Q: The target is a probable molybdenum cofactor guanylyltransferase from a Poribacteria bacterium: MENNQKITAAILAGGKSQRMGTNKAFLLINNEPIISHTVTTLREITHDLLIVTNHPELYAEFQVTVVRDLQLGLGPIGAILTALSLTENSHVLVVACDLPFLNLRILHKMTKVMNGFDVVAPRSDYGLEPLCAIYNRSCLPTIKYAISQGELSVFQLFKQLNVHQIPPEEWQPLDPTGYAFLNLNTLEDYRLAQNLEIQESFNSQQHVSSPRTSFDCIRK

The starting nanobody, numbered sequentially like the target, is: EVQLLESGGGEVQPGGSLRLSCAASGSISDFYNSSWYRQAPGKQREWVSTITSSGGTYYAESVKGRFTISRDNAKNTLYLQMSSLRAEDTAVYYCARRPPGVRSVAELFRYWGQGTLVTVKP

Here is the predicted structure of the unmutated complex.
Amino acid sequence: MENNQKITAAILAGGKSQRMGTNKAFLLINNEPIISHTVTTLREITHDLLIVTNHPELYAEFQVTVVRDLQLGLGPIGAILTALSLTENSHVLVVACDLPFLNLRILHKMTKVMNGFDVVAPRSDYGLEPLCAIYNRSCLPTIKYAISQGELSVFQLFKQLNVHQIPPEEWQPLDPTGYAFLNLNTLEDYRLAQNLEIQESFNSQQHVSSPRTSFDCIRK
Amino acid sequence: EVQLLESGGGEVQPGGSLRLSCAASGSISDFYNSSWYRQAPGKQREWVSTITSSGGTYYAESVKGRFTISRDNAKNTLYLQMSSLRAEDTAVYYCARRPPGVRSVAELFRYWGQGTLVTVKP
Repeated sequence: MENNQKITAAILAGGKSQRMGTNKAFLLINNEPIISHTVTTLREITHDLLIVTNHPELYAEFQVTVVRDLQLGLGPIGAILTALSLTENSHVLVVACDLPFLNLRILHKMTKVMNGFDVVAPRSDYGLEPLCAIYNRSCLPTIKYAISQGELSVFQLFKQLNVHQIPPEEWQPLDPTGYAFLNLNTLEDYRLAQNLEIQESFNSQQHVSSPRTSFDCIRK
Repeated sequence: EVQLLESGGGEVQPGGSLRLSCAASGSISDFYNSSWYRQAPGKQREWVSTITSSGGTYYAESVKGRFTISRDNAKNTLYLQMSSLRAEDTAVYYCARRPPGVRSVAELFRYWGQGTLVTVKP
């Protein structure tokens, strides 16, 4: 029997992580901005979506609630704090906007096992995935304490929390393409990613958005 | 260094069968996932099938029931048995082997073959 608990989805569109000389959220993969794909995918999980960003003017067109960080300069832990502080639900699914092949089946699995833990996160070769994870509001006291001590590392935060790890043997059958946790760190990553077909997060019969319209949102 | 070499491609009539092989030179642990991809002219590279390190098999909807992936760890060889072939199966077929849970596109395709052409005559 499915759990009827409501969940908020928060997209982290932070301004400090523009290492590629442009906003990664608006890069085109399969003729669609990554942020558009992320929103569409998360709408299959919940209608309660937030974009957490310090540049809300860039995201007005997505018809999603856009909020600023409650405290500036804290990086990802600050955005997680913001989403958990503003949600009316018990849980927040936190997703970074640099995952062009976000996998809906893995997200569904996370929602089905989230009760009883502070965090549910997949484990990859790089360790836990803190920016593709579900946080319970029970994390708030620990997050606030960590910030008060100047500890801004989400990985260190996890040492203080009851984290349910989803190991590769459990999520890889849901991601047989191997695309789920690919992120864009370099222009080479972007160029290679453009040659991969999106398989999981759309009805494949829908027309994609015009690249010209989406791309015109990116300025020098 | 490890290299992957696909073989078994060729021309076949609709409804026909082919068996593709992918041999690895060098040693690859059986904990790697192994996959077939294909690319038709003018199209993006499409995932076809995966066999996981634990032996689970998975297929794209377009080939489910017609293709079978398998592996012979003693021969370090990956196979794709294709049956009931259709014109739309015409493509260059690539094998890839990768560790689980990769994050970069370059690491996803760390071991990637040169491809073998399958042509299904109209």

A: The structures and binding effects that follow may be plausible, but all are computed rather than measured.

Q: V105, in the binder's CDR3, rests against target L182, L192 and A193. Does V105L favour or disfavour complex formation?

A: Neither; predicted binding is about the same, so valine stays. Leucine keeps those contacts and reaches target L196, but the pose shifts. Polar contacts form elsewhere while binder L108 leaves target L182, so gains and losses may cancel.

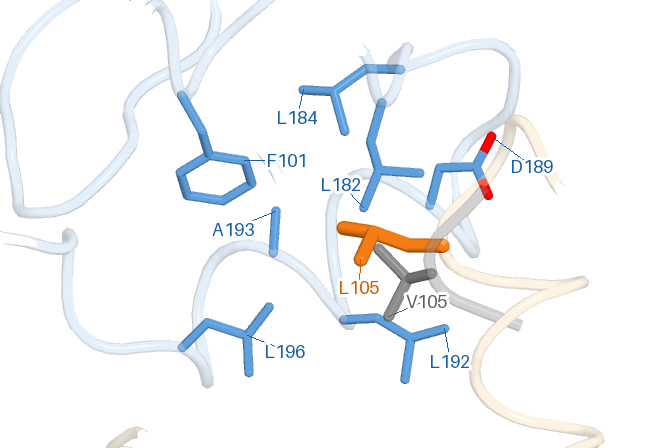
V105L near target L182, L192, A193 and L196, with the old side chain gray, the new one orange and target residues blue. These views use one predicted model apiece and draw its polar contacts as dashes; the text follows the consensus of the predictions, so the two can differ.

Q: F109, also in CDR3, lies against target L196. Is the F109E design a tighter or looser binder?

A: Looser, by prediction, so it is dropped. The model cannot place it reliably, but a charged carboxylate is probably a poor replacement for a ring covering leucine.

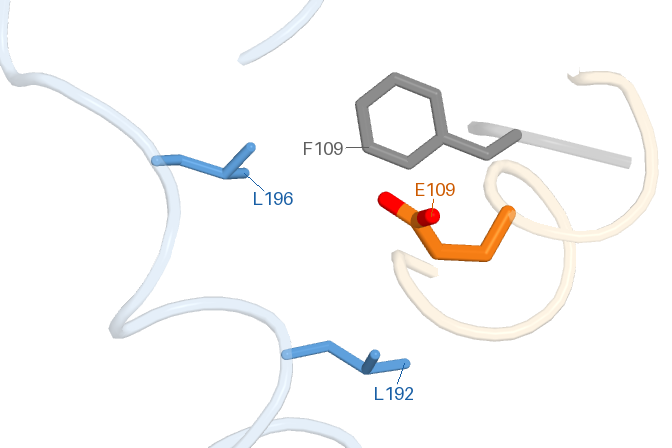
F109E laid onto the earlier pose, beside target L192 and L196.

Q: Neighbouring binder residue L108 contacts target G178, Y179 and L182. Would L108V be worth keeping?

A: No, predicted binding declines. The new contacts are uncertain, though the shorter valine may fail to fill this largely nonpolar patch.

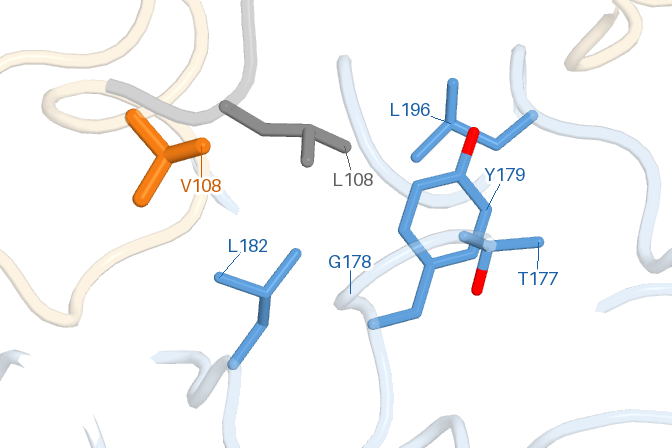
L108V with target G178, Y179 and L182.

Q: G101 in CDR3 grazes target S124, D125 and W171. Would G101Y help or hurt?

A: It is predicted to hurt badly, so glycine stays. No dependable pose emerges. The ring may lack room, or the loop may need a backbone shape that glycine adopts more easily.

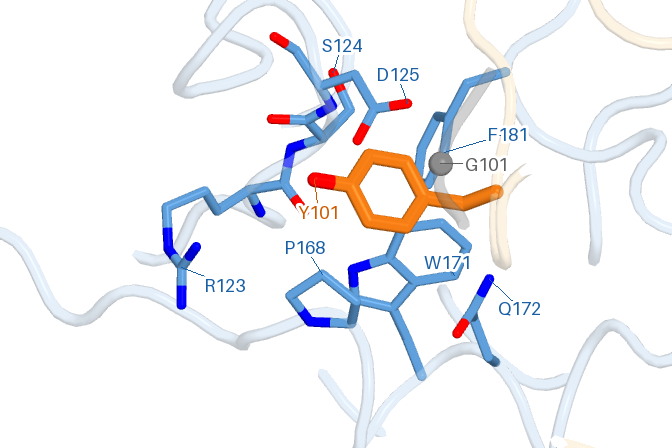
G101Y laid onto the earlier pose, near target S124, D125 and W171.

Q: Binder P100 lightly touches target D125, P168 and Q172. Does P100A make a better binder?

A: No, it is computed to be much the same, and proline stays. Alanine brushes only target D125. Binder R98 gains a salt bridge to that aspartate while binder L108 loses target L182, among changes that seem to balance.

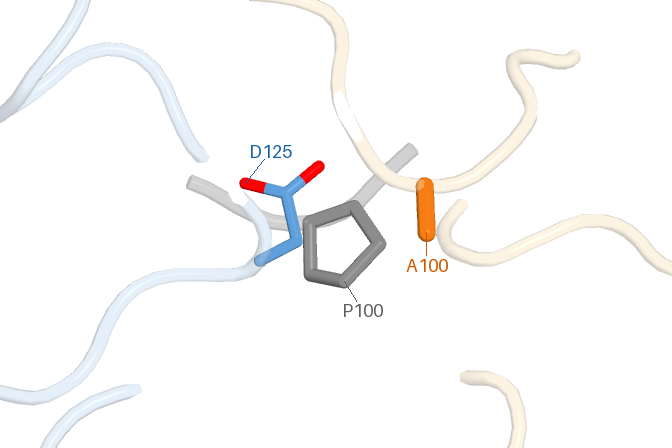
P100A near target D125, with the old binder laid onto the new pose.

Q: R98 in CDR3 skims target P176, T177 and G178. Is R98L an improvement or a regression?

A: A predicted regression, so arginine remains. The pose is uncertain, and the faint original contacts explain little. Perhaps this stretch of target backbone suits a hydrogen-bond donor.

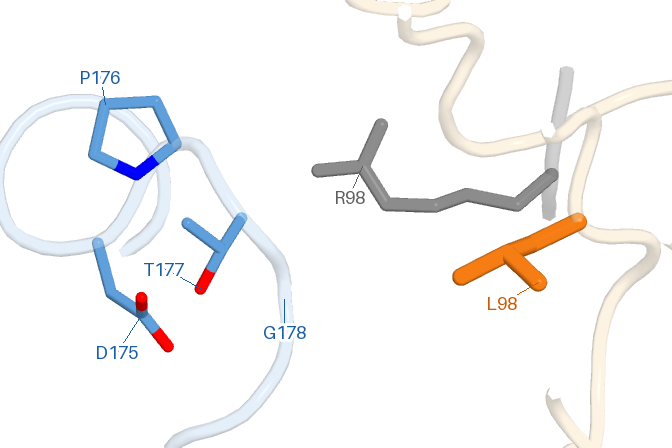
R98L beside target P176, T177 and G178.

Q: P99 in CDR3 just reaches target D125. Is complex formation favoured or disfavoured by P99K?

A: Favoured in the prediction, so P99K enters the working design. Lysine only brushes target D125 and Y126, but binder R103 and E107 gain hydrogen bonds to Y126, and binder F109 meets target L192. Removing proline may let the loop settle, while a positive charge may suit the nearby aspartate.

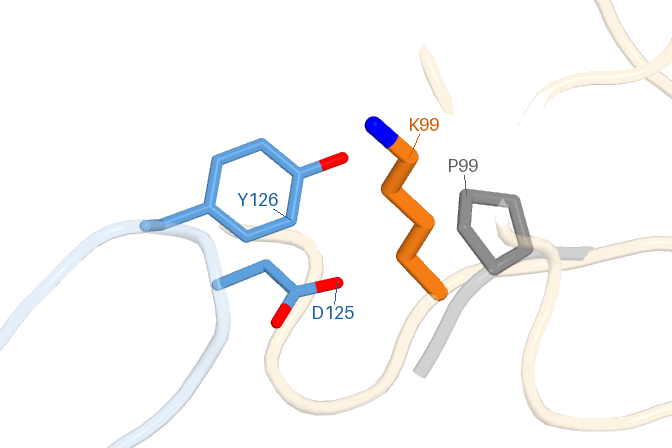
P99K with target D125 and Y126.

Q: Binder R103 forms a salt bridge with target E129, lies against Y126, and hydrogen-bonds to the backbones of Y126, L128 and N183. Is R103S tighter or looser than the working design?

A: Looser, as modelled, and it is set aside. Serine retains the Y126 packing and the backbone-to-backbone bond with N183, but loses the salt bridge and the other hydrogen bonds. Arginine's reach and charge both appear to matter.

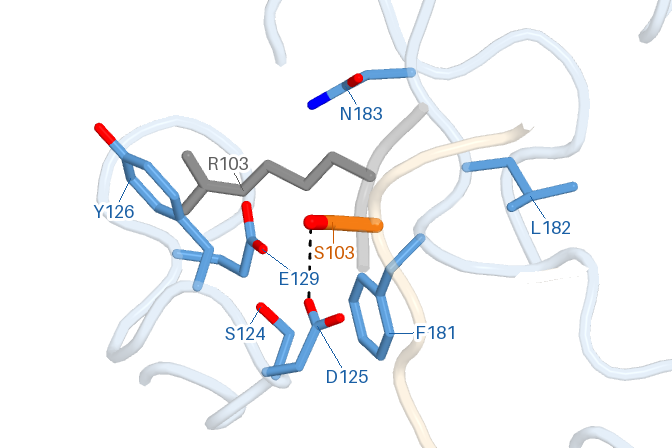
R103S among target Y126, E129 and N183.

Q: Y59 in CDR2 has no lasting target contact. If Y59N were adopted, would it be worth keeping?

A: Yes, predicted binding improves, and it joins P99K. The backbone of binder N59 hydrogen-bonds to that of target N203. Since tyrosine has the same backbone atoms, the smaller side chain probably helps indirectly, letting the chains approach.

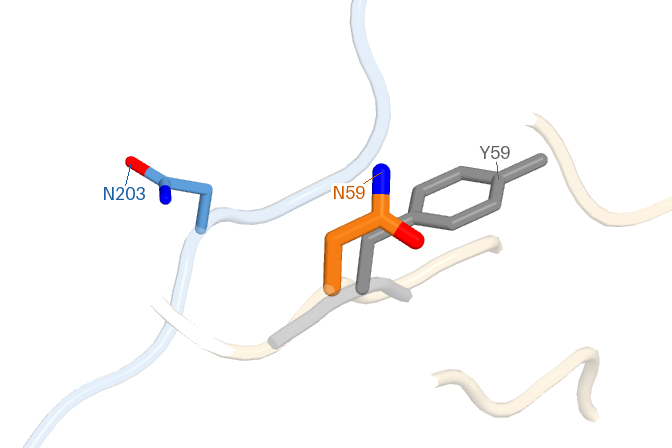
Y59N beside target N203.

Q: S104 in CDR3 sits at the edge of target L182 and D189. Would S104T help or hurt?

A: Hurt, and by a large predicted margin, so the working design stands. Threonine also grazes target N183 and N185, the pose shifts, and binder W47 and T50 lose contacts with target P176. The added methyl may nudge this design out of alignment.

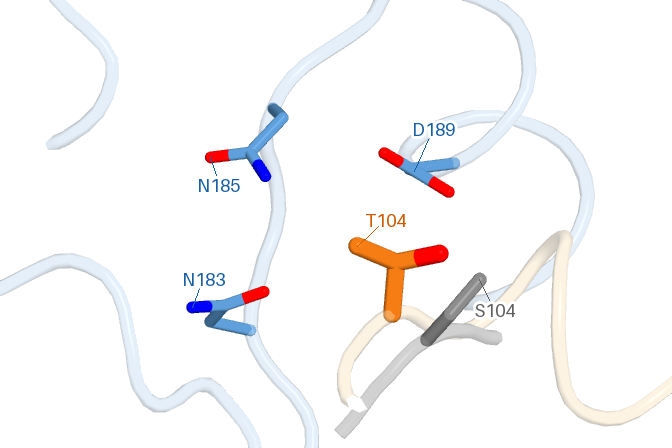
S104T near target N183, N185 and D189.

Q: N33 in CDR1 hydrogen-bonds to target Q172. Does N33I make a better binder?

A: No, a worse one by prediction, so this design is passed over. Isoleucine leans on Q172 without that bond, and binder T57 and Y58 lose contacts with target F202, S204 and Q205. Here the new packing apparently fails to cover the losses.

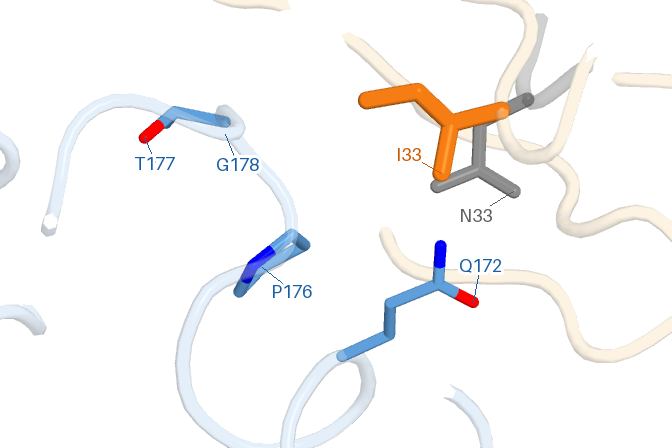
N33I with target Q172 and P176.

Q: F31 in CDR1 rests on target D125, while S53 and G56 in CDR2 graze target Q172 and Q205, respectively. Is F31H+S53E+G56I an improvement or a regression?

A: Neither; it is predicted to be on par and is not adopted. Binder H31 and E53 make no persistent contact, I56 skims target Q205, Q206 and H207, and binder E61 loses its hydrogen bond to target N203. The substitutions' individual effects cannot be separated.

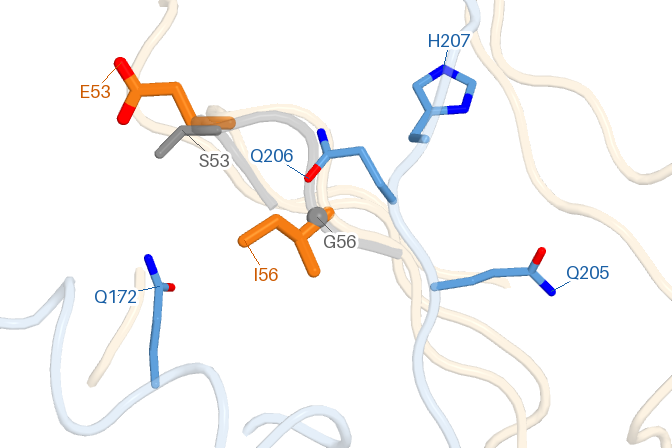
G56I and S53E near target Q172, Q205, Q206 and H207.

Q: With binder F31 still against target D125, does F31Y favour or disfavour the complex?

A: Neither, as computed, so the working design is unchanged. Tyrosine finds no stable contact, and binder R98 trades a hydrogen bond to the backbone of target P176 for one to T177. The ring's contact with D125 seems dispensable.

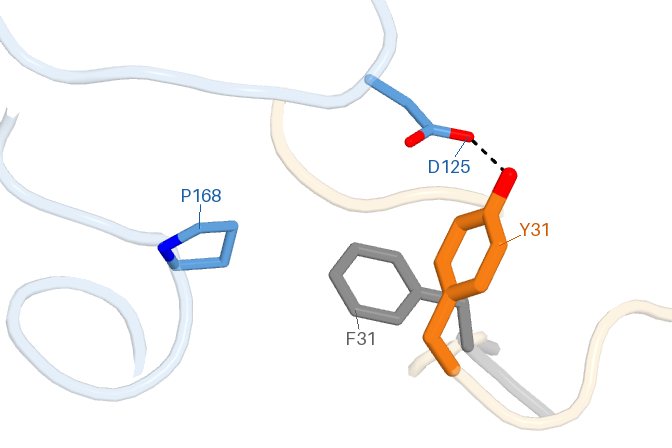
F31Y beside target D125 and P168.

Q: Binder F31 lies on target D125, binder N33 bonds to target Q172, and binder S104 brushes target L182 and D189. Is F31Y+N33I+S104T tighter or looser?

A: Tighter, by prediction, and all three are kept. Tyrosine grazes target D125, P168 and Q172, isoleucine rests against Q172, and threonine retains serine's light contacts. Binder N59 gains a hydrogen bond to target Q205, and binder V105 exchanges target L182 for L196.

Singly, on the same background, these substitutions are predicted to be neutral, worse and far worse. They may seat the loops differently together, but the contacts do not fully explain the reversal.

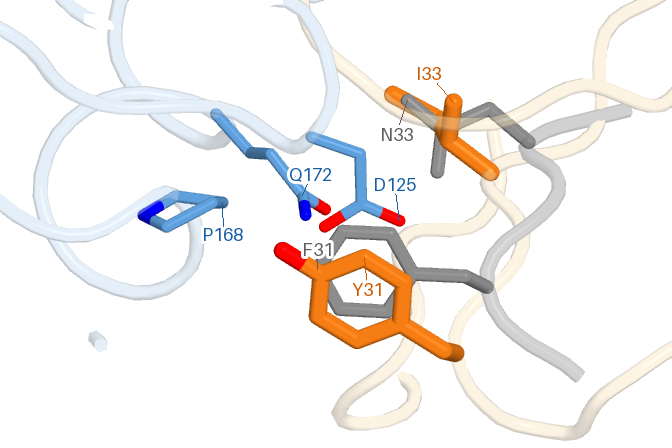
F31Y and N33I with target D125, P168 and Q172.

Q: Which design comes out best overall?

A: F31Y+N33I+Y59N+P99K+S104T, which has a confidently modelled interface and is predicted to bind far better than the start: EVQLLESGGGEVQPGGSLRLSCAASGSISDYYISSWYRQAPGKQREWVSTITSSGGTYNAESVKGRFTISRDNAKNTLYLQMSSLRAEDTAVYYCARRKPGVRTVAELFRYWGQGTLVTVKP

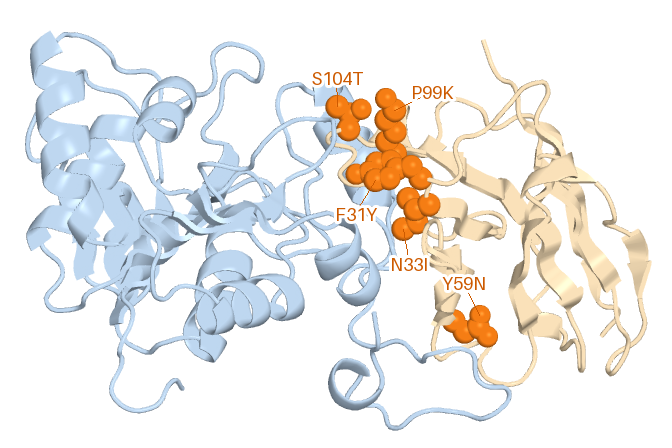
The final complex, with the target pale blue, the binder pale orange and side chains that differ from the start as orange spheres.

Q: What does this target want from a binder?

A: In CDR3, the predictions favour nonpolar side chains against target Y179, L182, L192 and L196: valine or leucine at 105, leucine at 108 and phenylalanine at 109. They also favour arginine at 103 to reach target E129, arginine at 98, glycine at 101 and lysine over proline at 99.

Elsewhere, binder Y37, W47, T50 and Y58 cover the target loop around P176, binder Q44 and R45 bond around target N195, and binder T57 and N59 pair with the backbone of target Q205 and N203. Of these, only position 59 is varied, with asparagine preferred to tyrosine.

The predictions argue against a negative charge at binder position 109, bulk at 101, and shorter side chains at 98, 103 or 108. They disfavour N33I and S104T singly, yet favour them combined with F31Y.